# Mutating a minibinder against a PDDEXK-like domain protein

The target is putative exodeoxyribonuclease 8 PDDEXK-like domain-containing protein, possibly represented here by one domain, and the binder is a 66-residue miniprotein.

Target sequence: MITLLNGDYWGKEEILVQMESDEFYYGHLNKNALSSSSLKTLLKSPKSYRYIMKYGNNLDTPALRQGKLFHWMVLEPHKIDKIHFIDVASKTNKLYKEALTSHDEVYLEKEKMEAERLTDALLRNEAALKLLNKSEFEVPAIEMIQGFAVRGKADILKGDHLIDLKTSNELSTFRYSAEKYGYDLQAYIYKNLFKASKVTFLVIDKGSCDIGIFEASDEFIERGKDKFRQGIDLYKYFFVEDNDIDQYVMRGIL

Starting binder: MDIDEFLKFFESILDNDEDDEIIEEILERFIEEFRGDENFKLGKNYIRFLLIKSGRIKEFKHILER

Predicted complex (target, then binder):
Amino acid sequence: MITLLNGDYWGKEEILVQMESDEFYYGHLNKNALSSSSLKTLLKSPKSYRYIMKYGNNLDTPALRQGKLFHWMVLEPHKIDKIHFIDVASKTNKLYKEALTSHDEVYLEKEKMEAERLTDALLRNEAALKLLNKSEFEVPAIEMIQGFAVRGKADILKGDHLIDLKTSNELSTFRYSAEKYGYDLQAYIYKNLFKASKVTFLVIDKGSCDIGIFEASDEFIERGKDKFRQGIDLYKYFFVEDNDIDQYVMRGIL
Amino acid sequence: MDIDEFLKFFESILDNDEDDEIIEEILERFIEEFRGDENFKLGKNYIRFLLIKSGRIKEFKHILER
């Protein structure tokens, strides 16, 4: 049984059926279940979390667009069918703005070509293909973790082996990116959501197209568990107990 | 012919810019022969990628939704 953040009560089989819908998964559950993304925001700033839950997140950076197209091309290419690609140099072009009035999703042709370059390189690599073979893609899950509903979607699920698809500006520094972007928190959450025995990051270097394969150690996942506990403590204090968010202070030792 | 050999064959047919009727027949055969294959979903995704890259996805997406 799943109790959502708004107090709604769901049978687990019932909610998993609804989660197959993008409207339910990304729309309804965005406010009503915690995620790796929402907990990262909360750990950064409870005020930022409150703002995003109230007003949404309209971030549309080149890096986010590139990552989204790449994920779609590799994992859900049927979603590319619905995208209008326009051959202009930037999103400030009036032809781009006009296309937005008649199409749900508009991307630049150069963004398509870059995603194609990354996807082609990934799918030509034998080690990457071994991770993709005999796998399910974009698998949703939800669990009660430490008393709260937590959702996630596995990029690649190969039995009990969870594989998450990433891009990187430089493979040799991926360890620092993993810490910066909270991949330890993500790995902990996903290991629990999917009962995974192993969590692997499948990474492509955006410059060289080199492939990296990095496994989450027990220590990495333990650091993620600690971040999860901290995020839950913040959520309880400011959003369940309704304490004054203006009094939040980040403390630490350097 | 296994699924990997079929996919290479399909790629070569696209590289030769064969007409839509031939592509459609080949895609229907893929669906029929490989629906039970463990790599059917990955194979379908690869076919979609090839059609997207060649600019021919719009003509055949309905077959791939089966």
């Amino acid at each position: 049984m799943i109790t959502l953040l708004n107090g709604d009560y769901w049978g687990k089989e019932e909610i998993l059926v609804q989660m197959e819908s993008d409207e339910f998964y990304y729309g309804h559950l965005n406010k009503n279940a915690l995620s790796s993304s929402s907990l990262k925001t909360l750990l950064k700033s409870p005020k930022s979390y409150r703002y995003i839950m109230k007003y949404g997140n309209n971030l549309d950076t080149p890096a986010l667009r590139q990552g989204k197209l790449f994920h779609w091309m590799v994992l859900e290419p049927h979603k590319i069918d619905k995208i209008h690609f326009i051959d202009v140099a930037s999103k400030t072009n009036k032809l781009y703005k006009e296309a937005l009035t008649s199409h749900d999703e508009v991307y630049l042709e150069k963004e398509k070509m870059e995603a194609e370059r990354l996807t082609d390189a990934l799918l030509r690599n034998e080690a990457a293909l071994k991770l993709l073979n005999k796998s399910e893609f974009e698998v949703p899950a939800i669990e009660m973790i430490q008393g709260f509903a937590v959702r996630g979607k596995a990029d690649i699920l190969k039995g009990d082996h969870l594989i998450d698809l990433k891009t990187s500006n430089e493979l040799s520094t991926f360890r620092y990116s993993a810490e910066k972007y909270g991949y330890d928190l993500q790995a902990y959450i996903y290991k629990n959501l999917f009962k995974a025995s192993k969590v692997t990051f499948l990474v492509i270097d955006k410059g060289s197209c080199d492939i990296g394969i990095f496994e989450a150690s027990d220590e990495f996942i333990e650091r993620g568990k600690d971040k999860f506990r901290q995020g839950i403590d913040l959520y309880k204090y400011f959003f369940v107990e309704d304490n004054d968010i203006d009094q939040y202070v980040m403390r630490g030792i350097l | 012919m296994d699924i990997d050999e079929f996919l290479k064959f399909f790629e070569s047919i696209l590289d030769n810019d064969e007409d839509d009727e031939i592509i459609e027949e080949i895609l229907e055969r893929f669906i029929e022969e490989f629906r039970g294959d463990e790599n059917f979903k990955l194979g379908k995704n690869y076919i979609r990628f090839l059609l997207i890259k060649s600019g021919r996805i719009k003509e055949f997406k309905h077959i791939l939704e089966r």

The site is largely helical. Its main stretches are target Met73 to Asp81, Lys112 to Arg124, and Leu129 to Phe137, the last running through a loop into a strand. The binder's third helix makes most of the starting contacts, helped by the preceding loop and the fourth helix.

All structures here are predicted, and each mutation's effect is computed from them rather than measured. Each candidate is built on and compared with the best design so far, called the reference. Mutated residues always belong to the binder.

## Leucine in place of Phe49

Phe49, on helix 3, rests against target Glu116, Thr119 and Asp120. With leucine there, predicted affinity is lower. The candidate has no reliable placement on the target, so its contacts are unknown. Leucine is still hydrophobic, but probably covers less of this helical surface than the ring does.

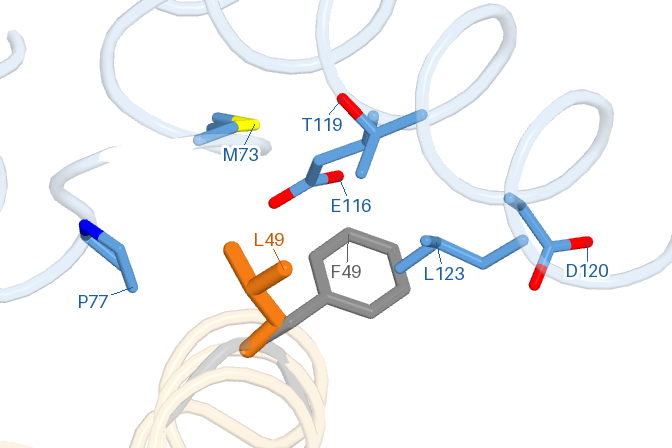
Leucine (orange) in place of Phe49 (gray) is overlaid on the reference pose, with target residues in blue, including Glu116, Thr119 and Asp120. These views use one predicted model apiece and draw its polar contacts as dashes; the discussion ignores those that don't recur across predictions.

## Proline in place of Ile52

Ile52, further along helix 3, touches target Ile80, and its backbone hydrogen-bonds to target Lys112. Proline is predicted to be strongly deleterious, and the binding mode becomes uncertain. Lacking an amide hydrogen, proline likely distorts the helix.

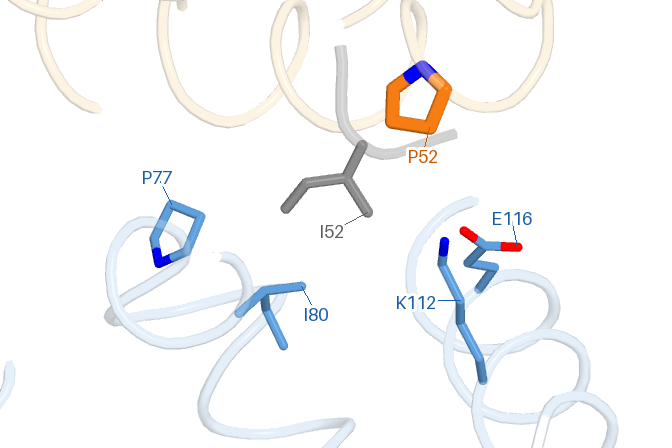
Proline in place of Ile52 is shown with target Pro77, Ile80, Lys112 and Glu116.

## Phenylalanine, tyrosine and asparagine in place of Lys41, Leu42 and Ile52

Lys41 and Leu42 both contact target Phe137, Leu42 also meets target Leu132 and Asn133, and Ile52 lies against target Ile80. This candidate is a poorer predicted binder, with no dependable pose. Crowding near target Phe137 or added polarity at position 52 could be responsible, but the effects cannot be separated.

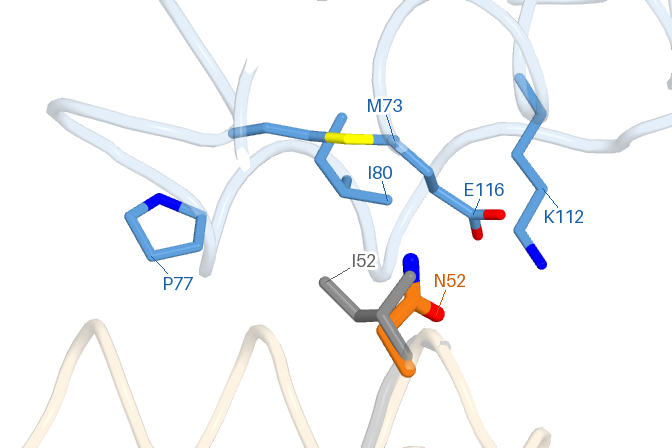
Asparagine in place of Ile52 is overlaid on the reference pose near target Met73, Pro77 and Ile80.

## Threonine in place of Arg48

Arg48, on helix 3, lies against target Pro77 and His78. Threonine is predicted to be neutral, so the reference keeps arginine. The new residue contacts target Leu123 instead, and the result suggests that a positive charge is dispensable here.

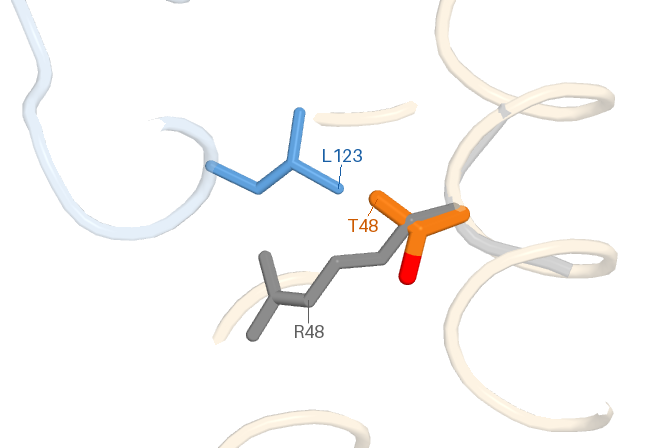
Threonine in place of Arg48 is shown by target Leu123, with the reference overlaid on the new pose.

## Isoleucine in place of Tyr46

Tyr46, on helix 3, contacts target Leu123. Predicted binding is much stronger with isoleucine, and this candidate becomes the reference.

Ile46 touches the same leucine, but the binder shifts, bringing its Glu11 near the like-charged target Asp120. The smaller aliphatic side chain may let the helix seat better, outweighing that repulsion, though the contacts alone do not explain so large a gain.

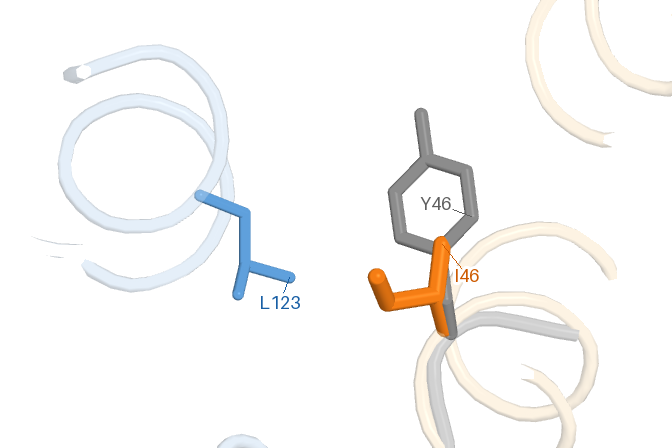
Isoleucine in place of Tyr46 is shown beside target Leu123.

## Tryptophan in place of Arg48

In the new reference, Arg48 still meets target Pro77 and His78. Tryptophan is computed to be favorable and is carried forward.

Trp48 keeps both partners. Binder Ile57 and Lys61 gain contact with target Asp81, and binder Glu11 is no longer close to target Asp120. A broad indole plausibly fits the proline and histidine rings better than flexible arginine or small threonine.

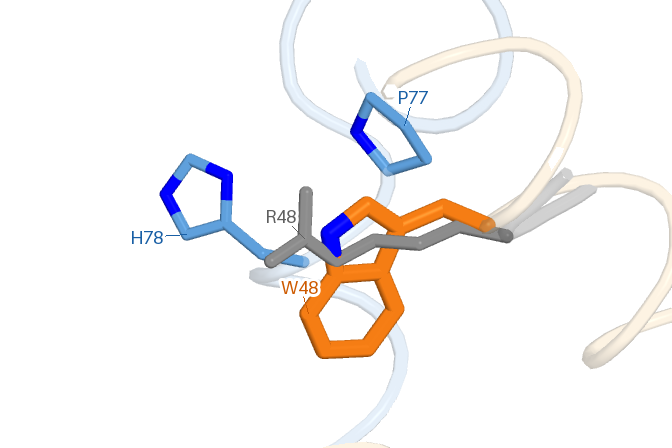
Tryptophan in place of Arg48 is shown with target Pro77 and His78.

## Glutamine, glycine and arginine in place of Asn39, Phe49 and Lys61

Loop residue Asn39 touches target Asn133 and hydrogen-bonds to the backbone of target Lys134. Phe49 now spans target Met73, Glu116, Thr119, Asp120 and Leu123, while Lys61, on helix 4, forms a salt bridge with target Asp81.

Predicted affinity is far lower, and no trustworthy complex emerges. Glycine is a natural suspect, since it removes the ring and favors helices poorly, but the other mutations may contribute.

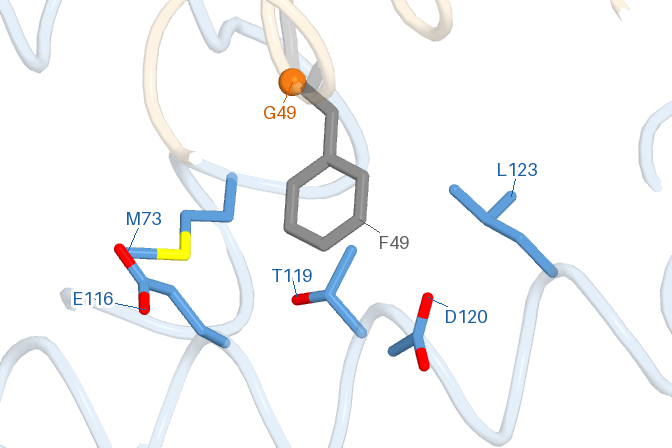
Glycine in place of Phe49 is overlaid on the reference pose near target Met73, Thr119 and Leu123.

## Aspartate in place of Glu38

Glu38, in the loop before helix 3, touches target Lys134 and forms a salt bridge with it. Predicted binding is about the same with aspartate, and the reference stands. The shorter side chain keeps the contact but loses the bridge, which therefore seems to add little.

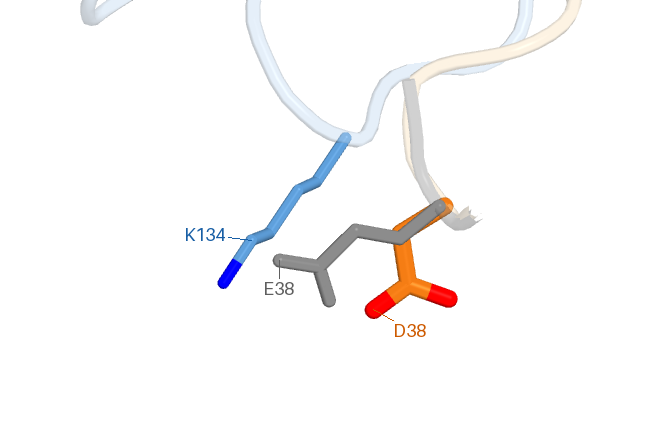
Aspartate in place of Glu38 is shown beside target Lys134.

## Tryptophan, threonine and tyrosine in place of Asn45, Phe49 and Ile52

Asn45 hydrogen-bonds to the backbone of target Leu75 and touches target Pro77. Phe49 covers the patch around target Thr119, and Ile52 meets target Met73, Pro77 and Ile80.

Together the mutations are computed to be highly unfavorable, leaving the binder's position unresolved. Enlarging two side chains while shrinking the one between them probably spoils the fit of helix 3.

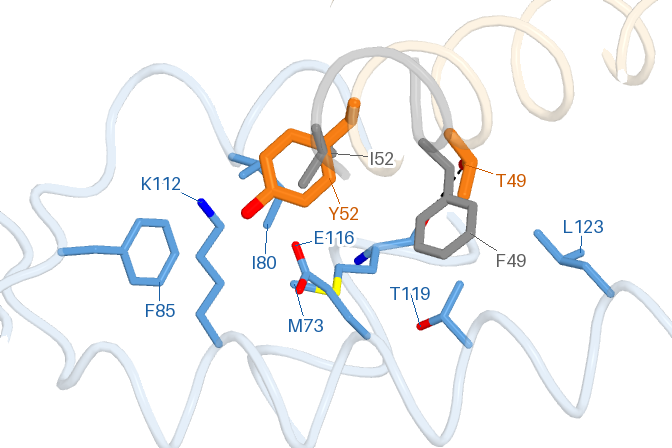
Tyrosine in place of Ile52 and threonine in place of Phe49 are shown near target Met73, Ile80, Phe85 and Thr119.

## Aspartate, phenylalanine and valine in place of Asn45, Trp48 and Ile52

All three original residues contact target Pro77, with Asn45 also bonding to target Leu75. The candidate is a much poorer predicted binder.

It adopts a different pose, in which Asp45 only grazes target Pro77 and Phe48 moves to target Leu123 and Leu129. Val52 meets target Leu132 and makes a hydrogen bond between its backbone and that of target Lys134. Individually modest changes may together undo the packing around the proline.

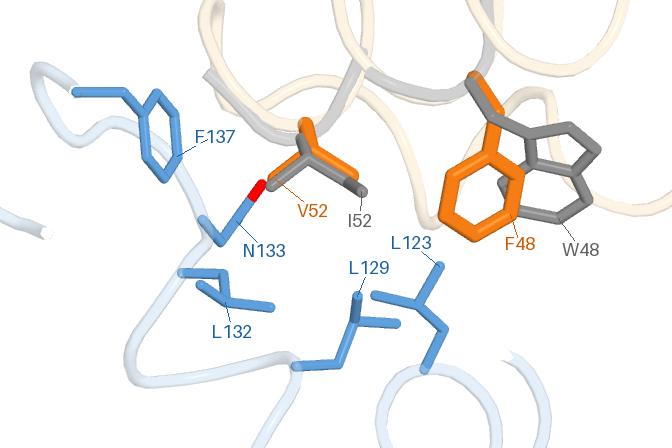
Valine in place of Ile52 and phenylalanine in place of Trp48 are shown near target Leu123, Leu129 and Leu132, with the reference overlaid on the new pose.

## Isoleucine in place of Lys61

Lys61 lies against target Asp81 and pairs with its charge. Isoleucine makes predicted binding weaker.

Ile61 still touches the aspartate but cannot form the salt bridge, a likely cause of the decline. Binder Trp48 gains a hydrogen bond to the backbone of target Pro77, but binder Lys41, Ile52 and Ile57 lose their respective interactions with target Glu136, Lys112 and Asp81.

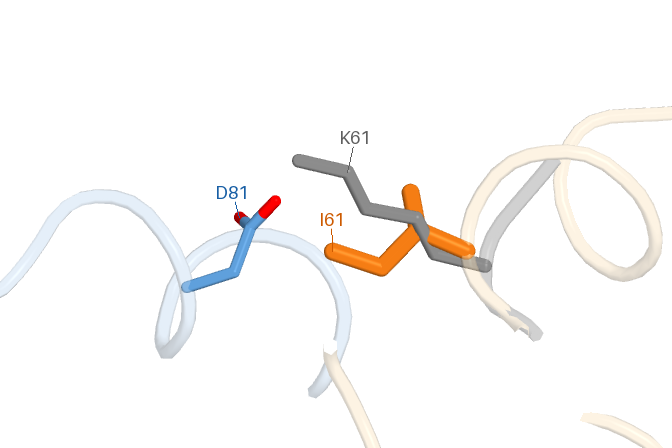
Isoleucine in place of Lys61 is shown beside target Asp81.

## Valine, lysine and glutamate in place of Leu42, Phe49 and Lys61

Leu42 sits against target Leu132, Asn133 and Phe137, Phe49 reaches from target Met73 to Leu123, and Lys61 pairs with target Asp81. The combination is predicted to be severely deleterious, and no clear pose is found. Plausible causes include reduced packing at position 42, a charge in the ring's place at 49, and repulsion between Glu61 and the target aspartate.

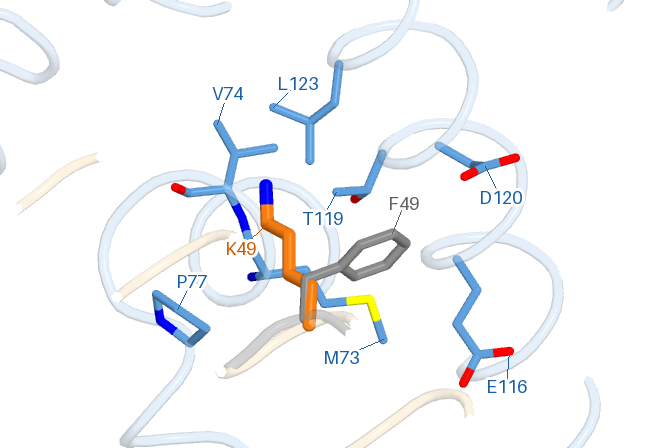
Lysine in place of Phe49 is overlaid on the reference pose near target Met73, Glu116, Asp120 and Leu123.

## Phenylalanine, serine and aspartate in place of Asp4, Asp19 and Glu38

Asp4, on helix 1, and Asp19, in a loop, make no consistent target contact, while Glu38 pairs with target Lys134. Predicted affinity is higher, and all three mutations enter the reference.

Phe4 reaches target Leu129. Asp38 touches target Lys134 without a salt bridge, and binder Asn39 gains packing against that lysine. Since Asp38 alone is neutral, the new hydrophobic contact is an appealing explanation, but it is not separated from Ser19 or the reduced negative charge.

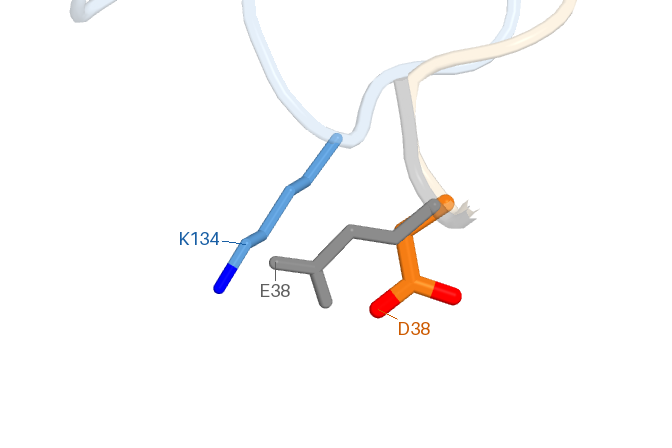
Aspartate in place of Glu38 is shown in this candidate with target Lys134.

## Isoleucine in place of Lys41

Lys41, early in helix 3, contacts target Glu136 and Phe137 and forms a salt bridge with the glutamate. Isoleucine leaves predicted affinity essentially unchanged and is not adopted. It retains only the contact with target Phe137, so either the bridge matters little or nonpolar packing compensates.

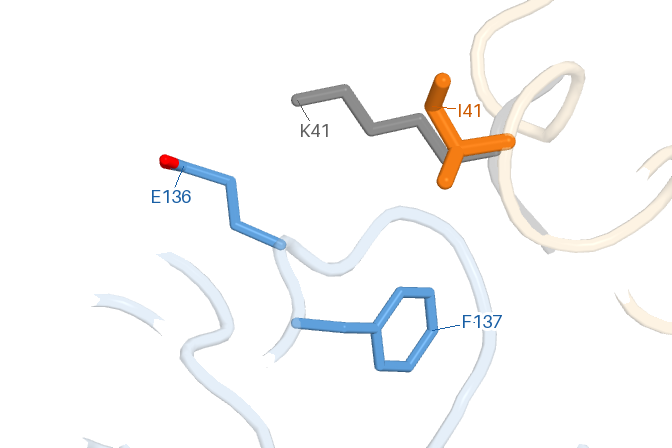
Isoleucine in place of Lys41 is shown with target Glu136 and Phe137.

## Valine in place of Ile31

Ile31, on helix 2, has no lasting contact with the target. Valine is predicted to be neutral, and isoleucine stays. Val31 also lies off the interface, where losing a single carbon is apparently tolerated.

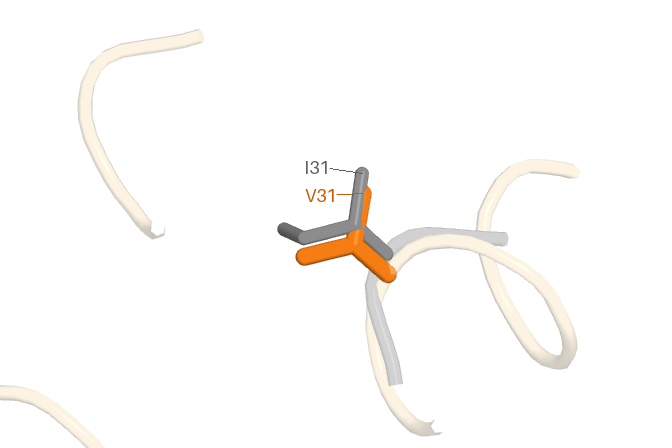
Valine in place of Ile31 is shown, with no target residue near enough to draw.

## Arginine in place of Phe49

Phe49 touches target Met73, Thr119 and Leu123 as well as the target's acidic Glu116 and Asp120. With arginine, predicted binding is far weaker.

Arg49 forms a salt bridge with target Asp120 and still touches target Thr119 and Leu123, but loses the other partners. Binder Phe4 and Asn39 lose packing against target Leu129 and Lys134, and a salt bridge between binder Glu11 and target Arg124 disappears. As with the other replacements here, the likely problem is loss of the ring's broad packing.

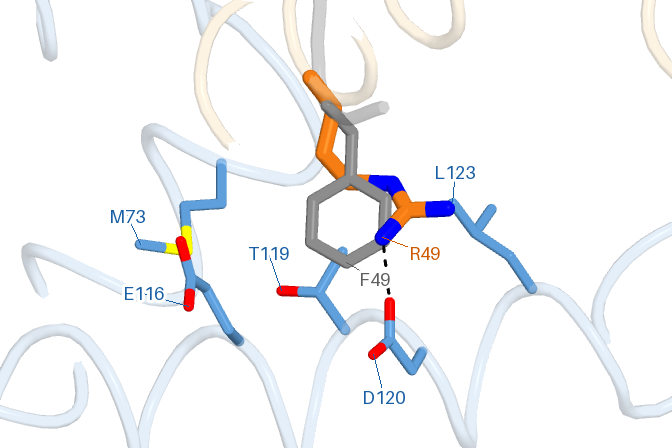
Arginine in place of Phe49 is shown with target Met73, Glu116, Thr119, Asp120 and Leu123.

## The resulting design

The best design overall: MDIFEFLKFFESILDNDESDEIIEEILERFIEEFRGDDNFKLGKNIIWFLLIKSGRIKEFKHILER

It carries Phe4, Ser19, Asp38, Ile46 and Trp48. It is a far better predicted binder than the starting design, and its interface is modelled with confidence.

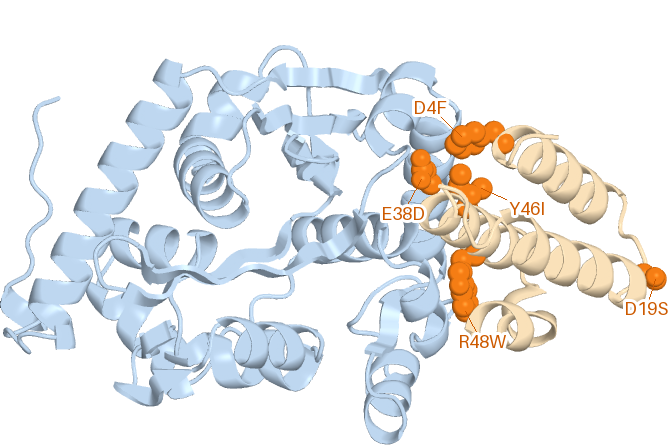
The whole complex shows the target in pale blue and the binder in pale orange, with mutated side chains as orange spheres.

## What this target wants from a binder

The predictions favor a largely hydrophobic face on helix 3. Isoleucine at 46, against target Leu123, gives the largest gain, and tryptophan at 48 suits target Pro77 and His78. Phenylalanine is preferred at 49, where even leucine falls short. Leu42, Asn45 and Ile52 complete the face with nonpolar packing and hydrogen bonds, although the evidence for keeping them comes mostly from combined mutations.

At the edges, the predictions favor lysine at 61 opposite target Asp81, whereas the salt bridges from positions 38 and 41 appear optional. Phenylalanine at 4 may usefully extend the interface to target Leu129, but it is tested only alongside Ser19 and Asp38.

The predictions argue against smaller or charged side chains at 49, proline at 52, removing the positive charge at 61, and remodelling several central positions of helix 3 at once.